Substitutions in an antibody Fv against a PadR transcription regulator

Our target is the transcription regulator PadR N-terminal domain-containing protein from Actinomycetes.

Here is the target sequence: MTGPTRAVLHVFLSADDVDHYGLAIGAATRLPSGTVHPILARLEGLDWLSSRWEDVDPADAGRPRRRLYRLTESGRTQARAAVAAADERRARLARRPALTPVQP

And here is the antibody Fv we start from: VH: QVQLVQSGAEVKKPGASVKVSCKAFGYAFLMFSIHWVRQAPGQGLEWVGWIVPINGVTRYAQKFQGRVTMTRDTSISTAYMELSRLRSDDTAVYYCARKSVTLGGALDSWGQGTMVTVSS VL: DIQMTQSPSSVSASVGDRVTIACQASQYISKDLNWYQQRPGKAPQLLIYAASSLLSGVPSRFSGSGSGTDFTLTINSLQPEDFATYYCQQSYSSIYTFGGGTKLEIK

The two are predicted to dock like this:
């Protein structure tokens, strides 16, 4: 799992009963839209996310409709496992002895 | 070192409003939901609701619907809970807590609590 | 809302005893059940998540079990610092609910 994919999944896991859209995910993760949208497409293809168009009239909202994404039930389970595994790998790498003294 | 630091104790009269703040340290504020939980003296824990910092979406316990408003200021990593039309039975310690990402959605870090006393 | 029923409401025990606390959900919650310890005057602290997973640094005398609707927290060989109030809480729904608490007192 890549760092950008982990960051996108983290957003969904922080509020797993909430719709998110690409621009908000980009802002939270500090990732460009060219990185975020391919990740969303891949996760939807895996059935980890589902998506729908916002139910708004663009004229009333003063903007285009947004594509809203949400974790599926399967996606919630698999994303939790994948992010946990990635976090464990990061923690192991951060314990390398050359950079930070370990307590006696 | 995740830390949530809450505003100080408040004393209010019935009918007033109170706004409690919760400032986050040591983690990416936009990446975690903030929950609010209260505890009346000698009583158990009662969930009030949550807010998602990246988009401001909220969910409230039905008991508080119409009286509670949760907001956040992402520029200072701070969440807020405002409770209006206070009654004596709103006297409680109010906690903010962070929802974990990988620990089953458990509340893995808690603020120190804010005592709100409602008395005439 | 998913109601969480916790029993007993209080228990008196001695250091070294084994204590079991029960928590029952009003509907299926899988393993999305968390346990918190609250010492007097302090904020609650996460103890167990996902029914049976101990948070890092939690002593092995604590254990959790269950799935579906029926869950237990067991404390083997009570220590003086374990006298506190314990809460279960479900995170299966986006609307979280807590059990009523179990106060563990020194006999």

Every structure and every effect on binding that follows is a prediction from computed models, not a measurement.

We begin with heavy G105Q, in CDR-H3, numbering sequentially along each chain. Upon this substitution, the complex is predicted to form more readily. The glycine only grazes target Arg80, whereas glutamine rests against it. Nearby, heavy Lys99 gains a hydrogen bond to the backbone of target Leu13, and heavy Thr102 reaches target Asp87. A side chain here seems to fill unused space. This variant becomes the reference, the best design so far, which we build on and compare against.

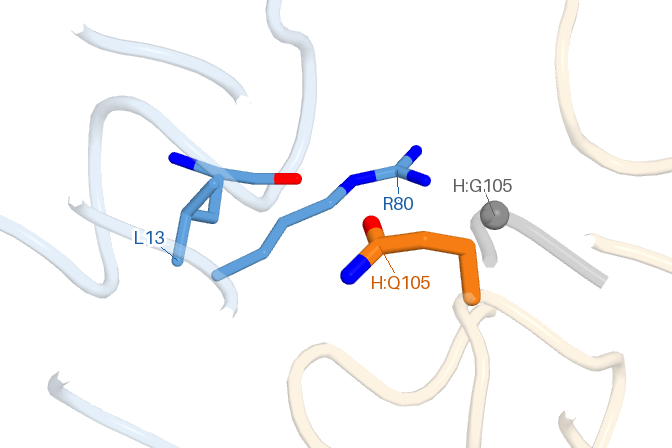
Heavy G105Q, with the old side chain in gray, the new one in orange, and target Leu13 and Arg80 in blue. In every panel, a dashed line is a polar contact in that particular model; a bond that most other predictions lack is treated as absent in the text.

In the same loop, the sequence containing heavy V101W is predicted to bind far more loosely. Valine sits against target His10, Leu13 and Ser14. With tryptophan, the model gives no reliable arrangement, so we can only infer that the large ring is too bulky for this spot on the helix. We keep valine.

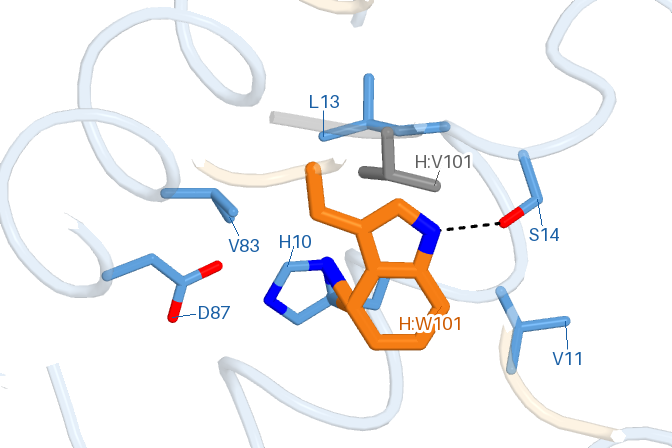
Heavy V101W among target His10, Leu13, Ser14 and Val83.

With heavy V101Q, predicted affinity falls sharply. Glutamine keeps valine's neighbours and adds a hydrogen bond to the backbone of target His10. But heavy Met31 and Phe32 both lose contact with that histidine. The polar side chain apparently makes its own bond at the expense of CDR-H1, and the reference stands.

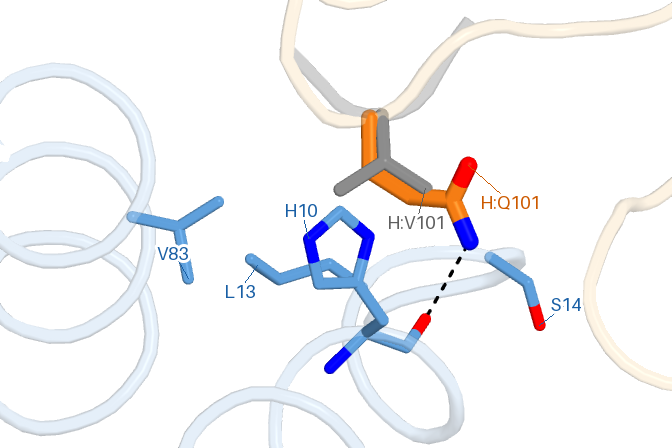
Heavy V101Q beside target His10, Leu13, Ser14 and Val83.

With heavy K99M, also in CDR-H3, the binder is expected to hold the target much less firmly. Lysine lies along target Ser14 and donates a hydrogen bond to the backbone of target Leu13. Methionine has a similar shape but no donor in its side chain. That may be the cause, though the modelled complex is too uncertain to tell us. Lysine stays.

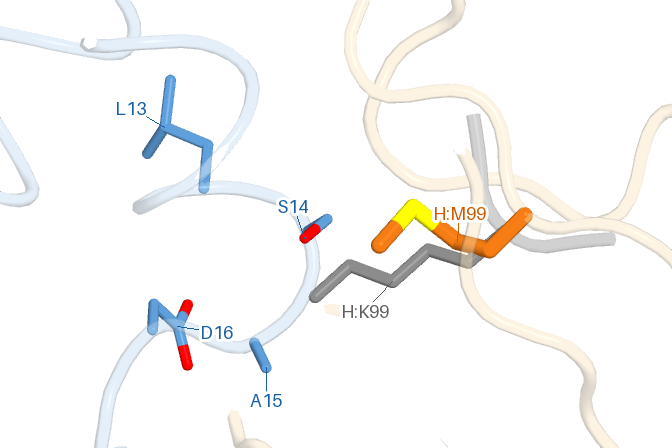
Heavy K99M with target Leu13, Ser14, Ala15 and Asp16.

Over in CDR-H1, the binder with heavy A28N is predicted to outbind the reference. The original alanine has no consistent contact, while asparagine hydrogen-bonds to the backbone of target Ala28, which happens to share its number. That bond plausibly outweighs losses elsewhere, including the links from heavy Arg59 and light Ser94 to target Asp17. We carry heavy Asn28 forward alongside Gln105.

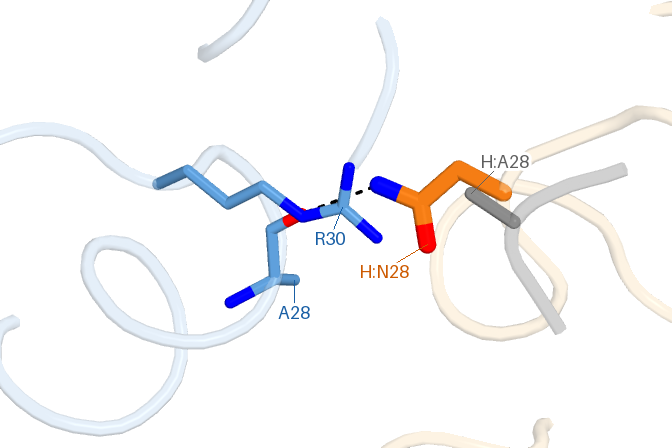
Heavy A28N near target Ala28 and Arg30.

For heavy I54F, in CDR-H2, predicted affinity is severely compromised. Isoleucine nestles against target Val11 and Ala28, and the phenylalanine variant cannot be placed with any certainty. A rigid aromatic ring probably needs more room than this site offers, so we leave it behind.

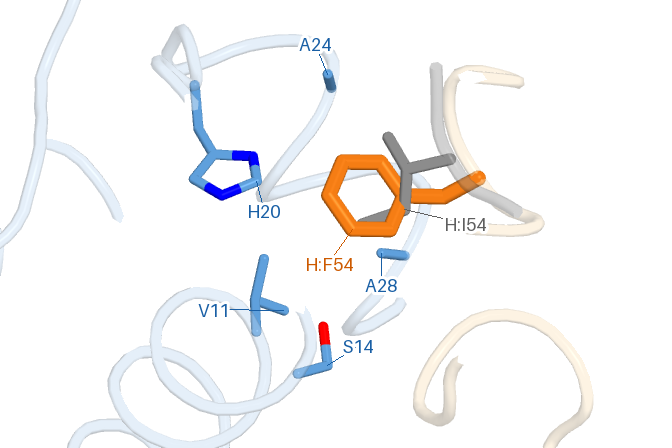
Heavy I54F among target Val11, His20, Ala24 and Ala28.

Upon heavy V101P, back in CDR-H3, the complex is predicted to form less readily. Valine in this reference touches target His10 and Leu13. Proline touches both and Ser14 too, and the links to target Asp17 return, so the contacts do not explain the loss. Proline may constrain the loop unfavourably, although it costs less than tryptophan or glutamine. Valine remains.

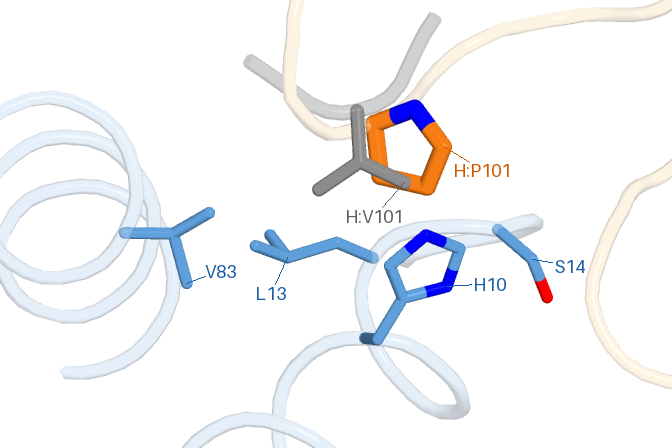
Heavy V101P with target His10, Leu13, Ser14 and Val83.

The sequence containing heavy M31L, in CDR-H1, is computed to bind much more loosely. Methionine reaches across two target helices, meeting Ala7, His10 and Val11 on one and Ala28 and Thr29 on the other. Leucine yields no dependable structure. It is hydrophobic too, so its shorter, branched shape is the likely problem. We retain methionine.

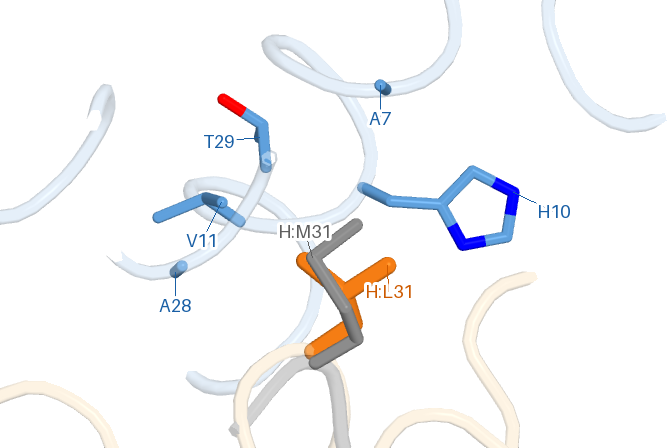
Heavy M31L among target Ala7, His10, Val11, Ala28 and Thr29.

With heavy Q105V, modelled affinity drops steeply. Valine still touches target Arg80, as glutamine does, and elsewhere heavy Trp50 loses target Ala15. That is little to account for so large an effect. Branching close to the backbone may suit this loop poorly, and glutamine stays in the reference.

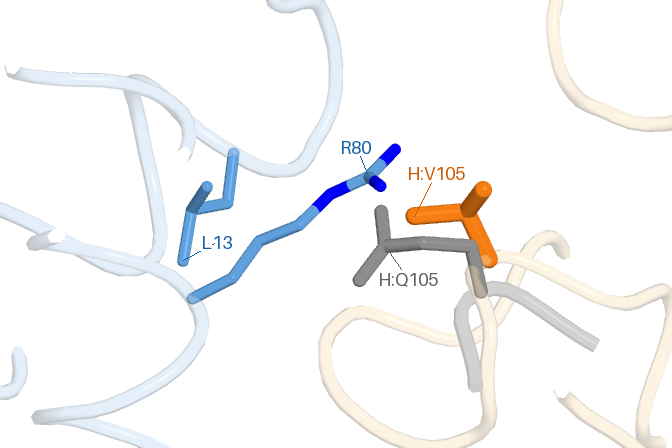
Heavy Q105V beside target Leu13 and Arg80.

With heavy N28F, the binder is predicted to hold the target far less firmly. The ring lies against target Ala28 and Arg30, but it cannot make asparagine's backbone hydrogen bond. Polar contacts appear elsewhere, including the salt bridge from heavy Arg59 to target Asp17, without making up the difference. The specific bond seems to matter more than added surface, so we keep asparagine.

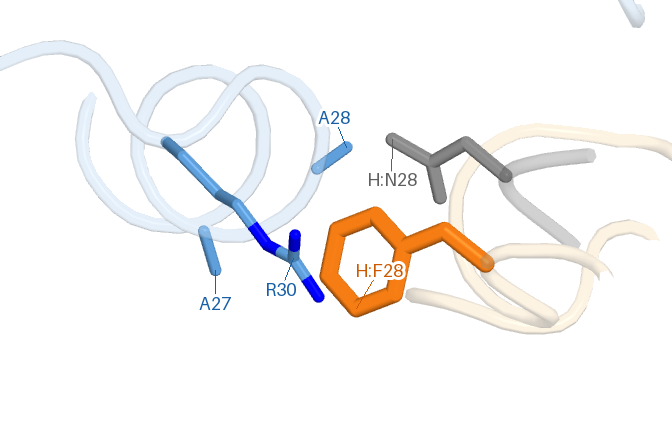
Heavy N28F near target Ala27, Ala28 and Arg30.

The binder with heavy Q105R is expected to underperform the reference by a wide margin. Like glutamine, arginine lies against target Arg80, but now two positive charges sit close together. Repulsion is the natural reading. Heavy Trp50 also slips away from target Val18, and we set this variant aside.

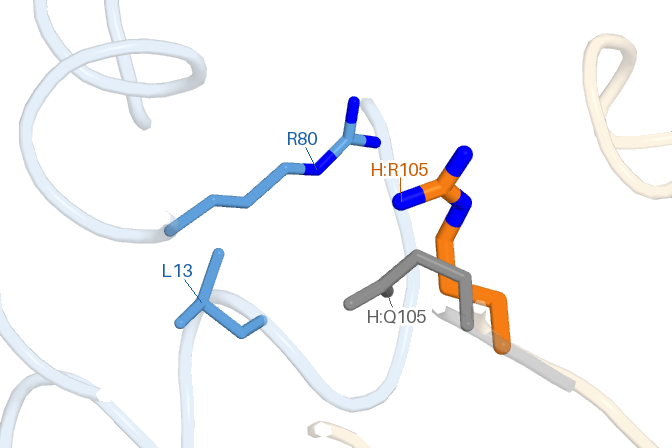
Heavy Q105R with target Leu13 and Arg80.

For heavy M31K, computed affinity is badly compromised. In place of methionine's fit between the target helices, we get no trustworthy placement. Lysine is long and unbranched, but it would bring a charge among target Ala7, Val11 and Ala28. Together with leucine, this suggests that the site needs both methionine's shape and its nonpolar character. The reference is unchanged.

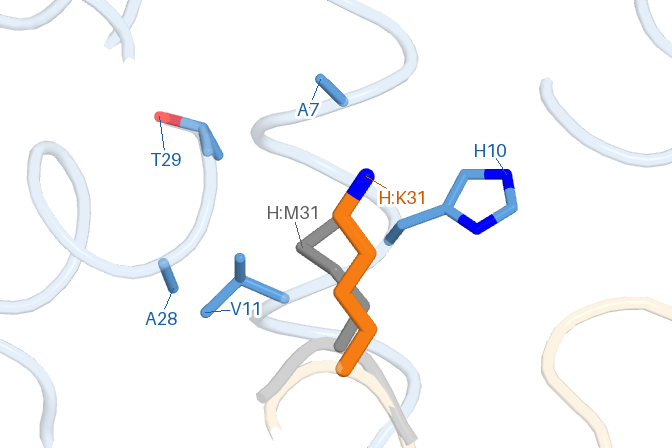
Heavy M31K among target Ala7, His10, Val11, Ala28 and Thr29.

Upon heavy N28G, the complex is predicted to form far less readily. The hydrogen bond to target Ala28 disappears, glycine makes no lasting contact in its place, and heavy Met31 loses target Ala7. Alanine, phenylalanine and glycine all trail asparagine, which points to its amide as the useful feature. Asparagine stays.

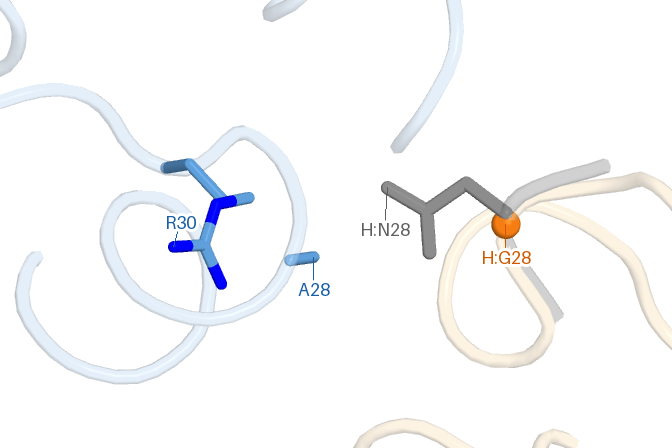
Heavy N28G near target Ala28 and Arg30.

The sequence containing heavy S33N, in CDR-H1, is modelled as binding much more loosely. Both side chains hydrogen-bond to the backbone of target Ser14. With asparagine, however, heavy Met31 loses target Ala7 and heavy Trp50 loses target Ala15. Perhaps making the same bond with a longer side chain shifts the surrounding fit. We stay with serine.

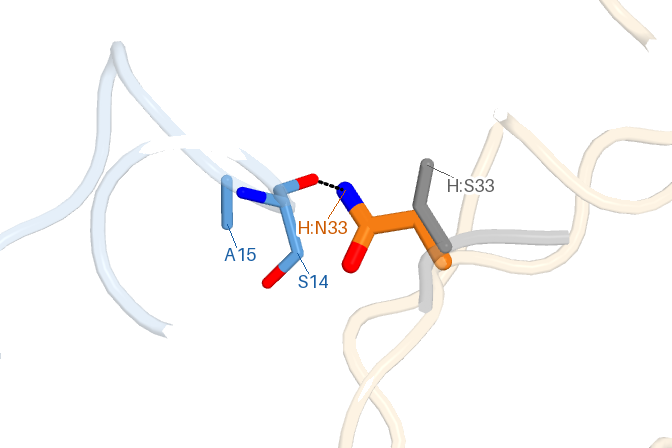
Heavy S33N beside target Ser14 and Ala15.

With heavy I54S, predicted affinity rises. Serine gives up isoleucine's close contact with target Val11 and Ala28, and merely brushes target Ala24 and Ala28. The gains lie elsewhere: heavy Leu30 reaches target Ala27, and heavy Arg59 and light Ser94 reconnect with target Asp17. Those Asp17 links also return in weaker variants, so they are not enough on their own. Given the phenylalanine result, a small residue may let the neighbouring loops settle better. Heavy Ser54 joins the reference.

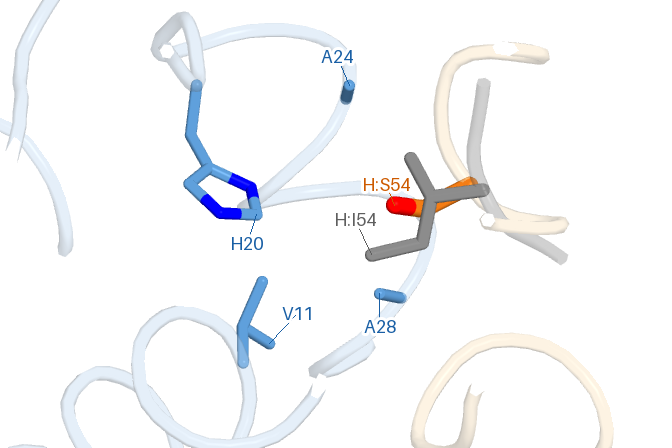
Heavy I54S among target Val11, His20, Ala24 and Ala28.

With heavy Q105F, the binder is predicted to hold the target more firmly. Glutamine in this reference only skims target Leu13, Asp16 and Arg80, whereas phenylalanine presses against them. Heavy Lys99 regains its bond to target Leu13, heavy Thr102 meets target Asp87, and light Asp32 forms a salt bridge with target Arg80. A broad, neutral ring plausibly fills this space without valine's branching or arginine's charge. We carry it forward.

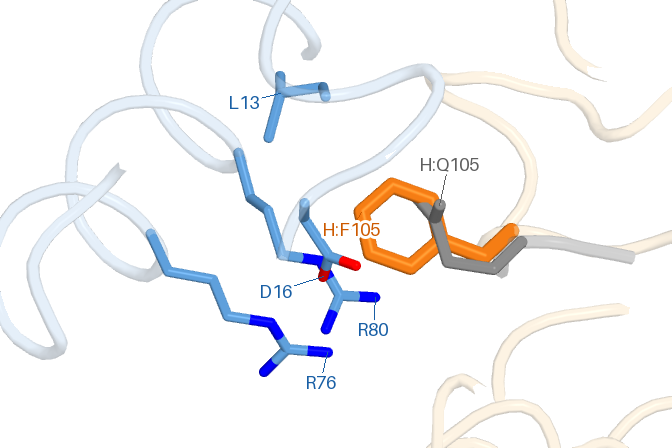
Heavy Q105F with target Leu13, Asp16, Arg76 and Arg80.

The binder with heavy L30V, in CDR-H1, is predicted to fall far short of the reference. Leucine covers target Ala27 and Ala28, while the shorter valine reaches only Ala28. Heavy Asn28 and Asn55 also lose their hydrogen bonds to the target backbone, at Ala28 and Asp19 respectively. Leucine's reach may help position its neighbours, and we keep it.

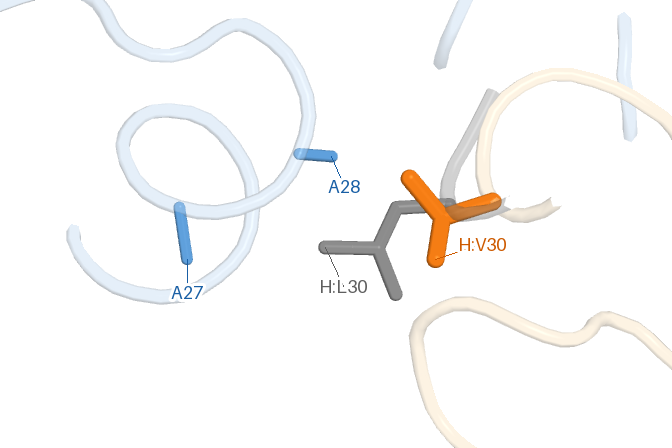
Heavy L30V beside target Ala27 and Ala28.

The best design overall therefore carries heavy A28N, I54S and G105F. It is predicted to bind far better than the start, and its interface is modelled with confidence.

Here is its sequence: VH: QVQLVQSGAEVKKPGASVKVSCKAFGYNFLMFSIHWVRQAPGQGLEWVGWIVPSNGVTRYAQKFQGRVTMTRDTSISTAYMELSRLRSDDTAVYYCARKSVTLGFALDSWGQGTMVTVSS VL: DIQMTQSPSSVSASVGDRVTIACQASQYISKDLNWYQQRPGKAPQLLIYAASSLLSGVPSRFSGSGSGTDFTLTINSLQPEDFATYYCQQSYSSIYTFGGGTKLEIK

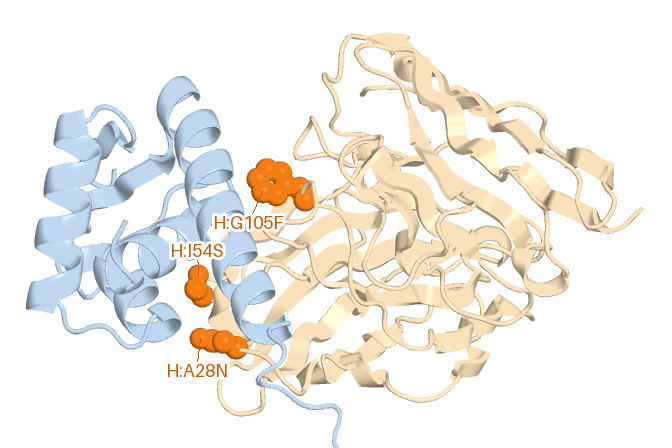
The whole complex, with the target in pale blue, the binder in pale orange and the side chains that differ from the start as orange spheres.

So what does this target want from a binder? The predictions favor an interface carried mostly by the heavy chain, with nonpolar side chains of particular shapes. These are flexible Met31 between the target helices, Leu30 over target Ala27 and Ala28, compact Val101 by target His10 and Leu13, and aromatic Phe105 against target Leu13 and Arg80. They also favor hydrogen bonds to the target backbone from heavy Asn28, Ser33 and Lys99, and a small residue such as serine at heavy 54. Salt bridges from heavy Arg59 to target Asp17 and from light Asp32 to target Arg80 accompany this fit, though no variant tests them directly.

The predictions argue against bulky rings at heavy 28, 54 and 101, positive charge at heavy 31 and 105, and glutamine or proline at heavy 101. They also discourage valine at heavy 30 or 105, and even such mild-looking changes as leucine at heavy 31, asparagine at heavy 33 and methionine at heavy 99.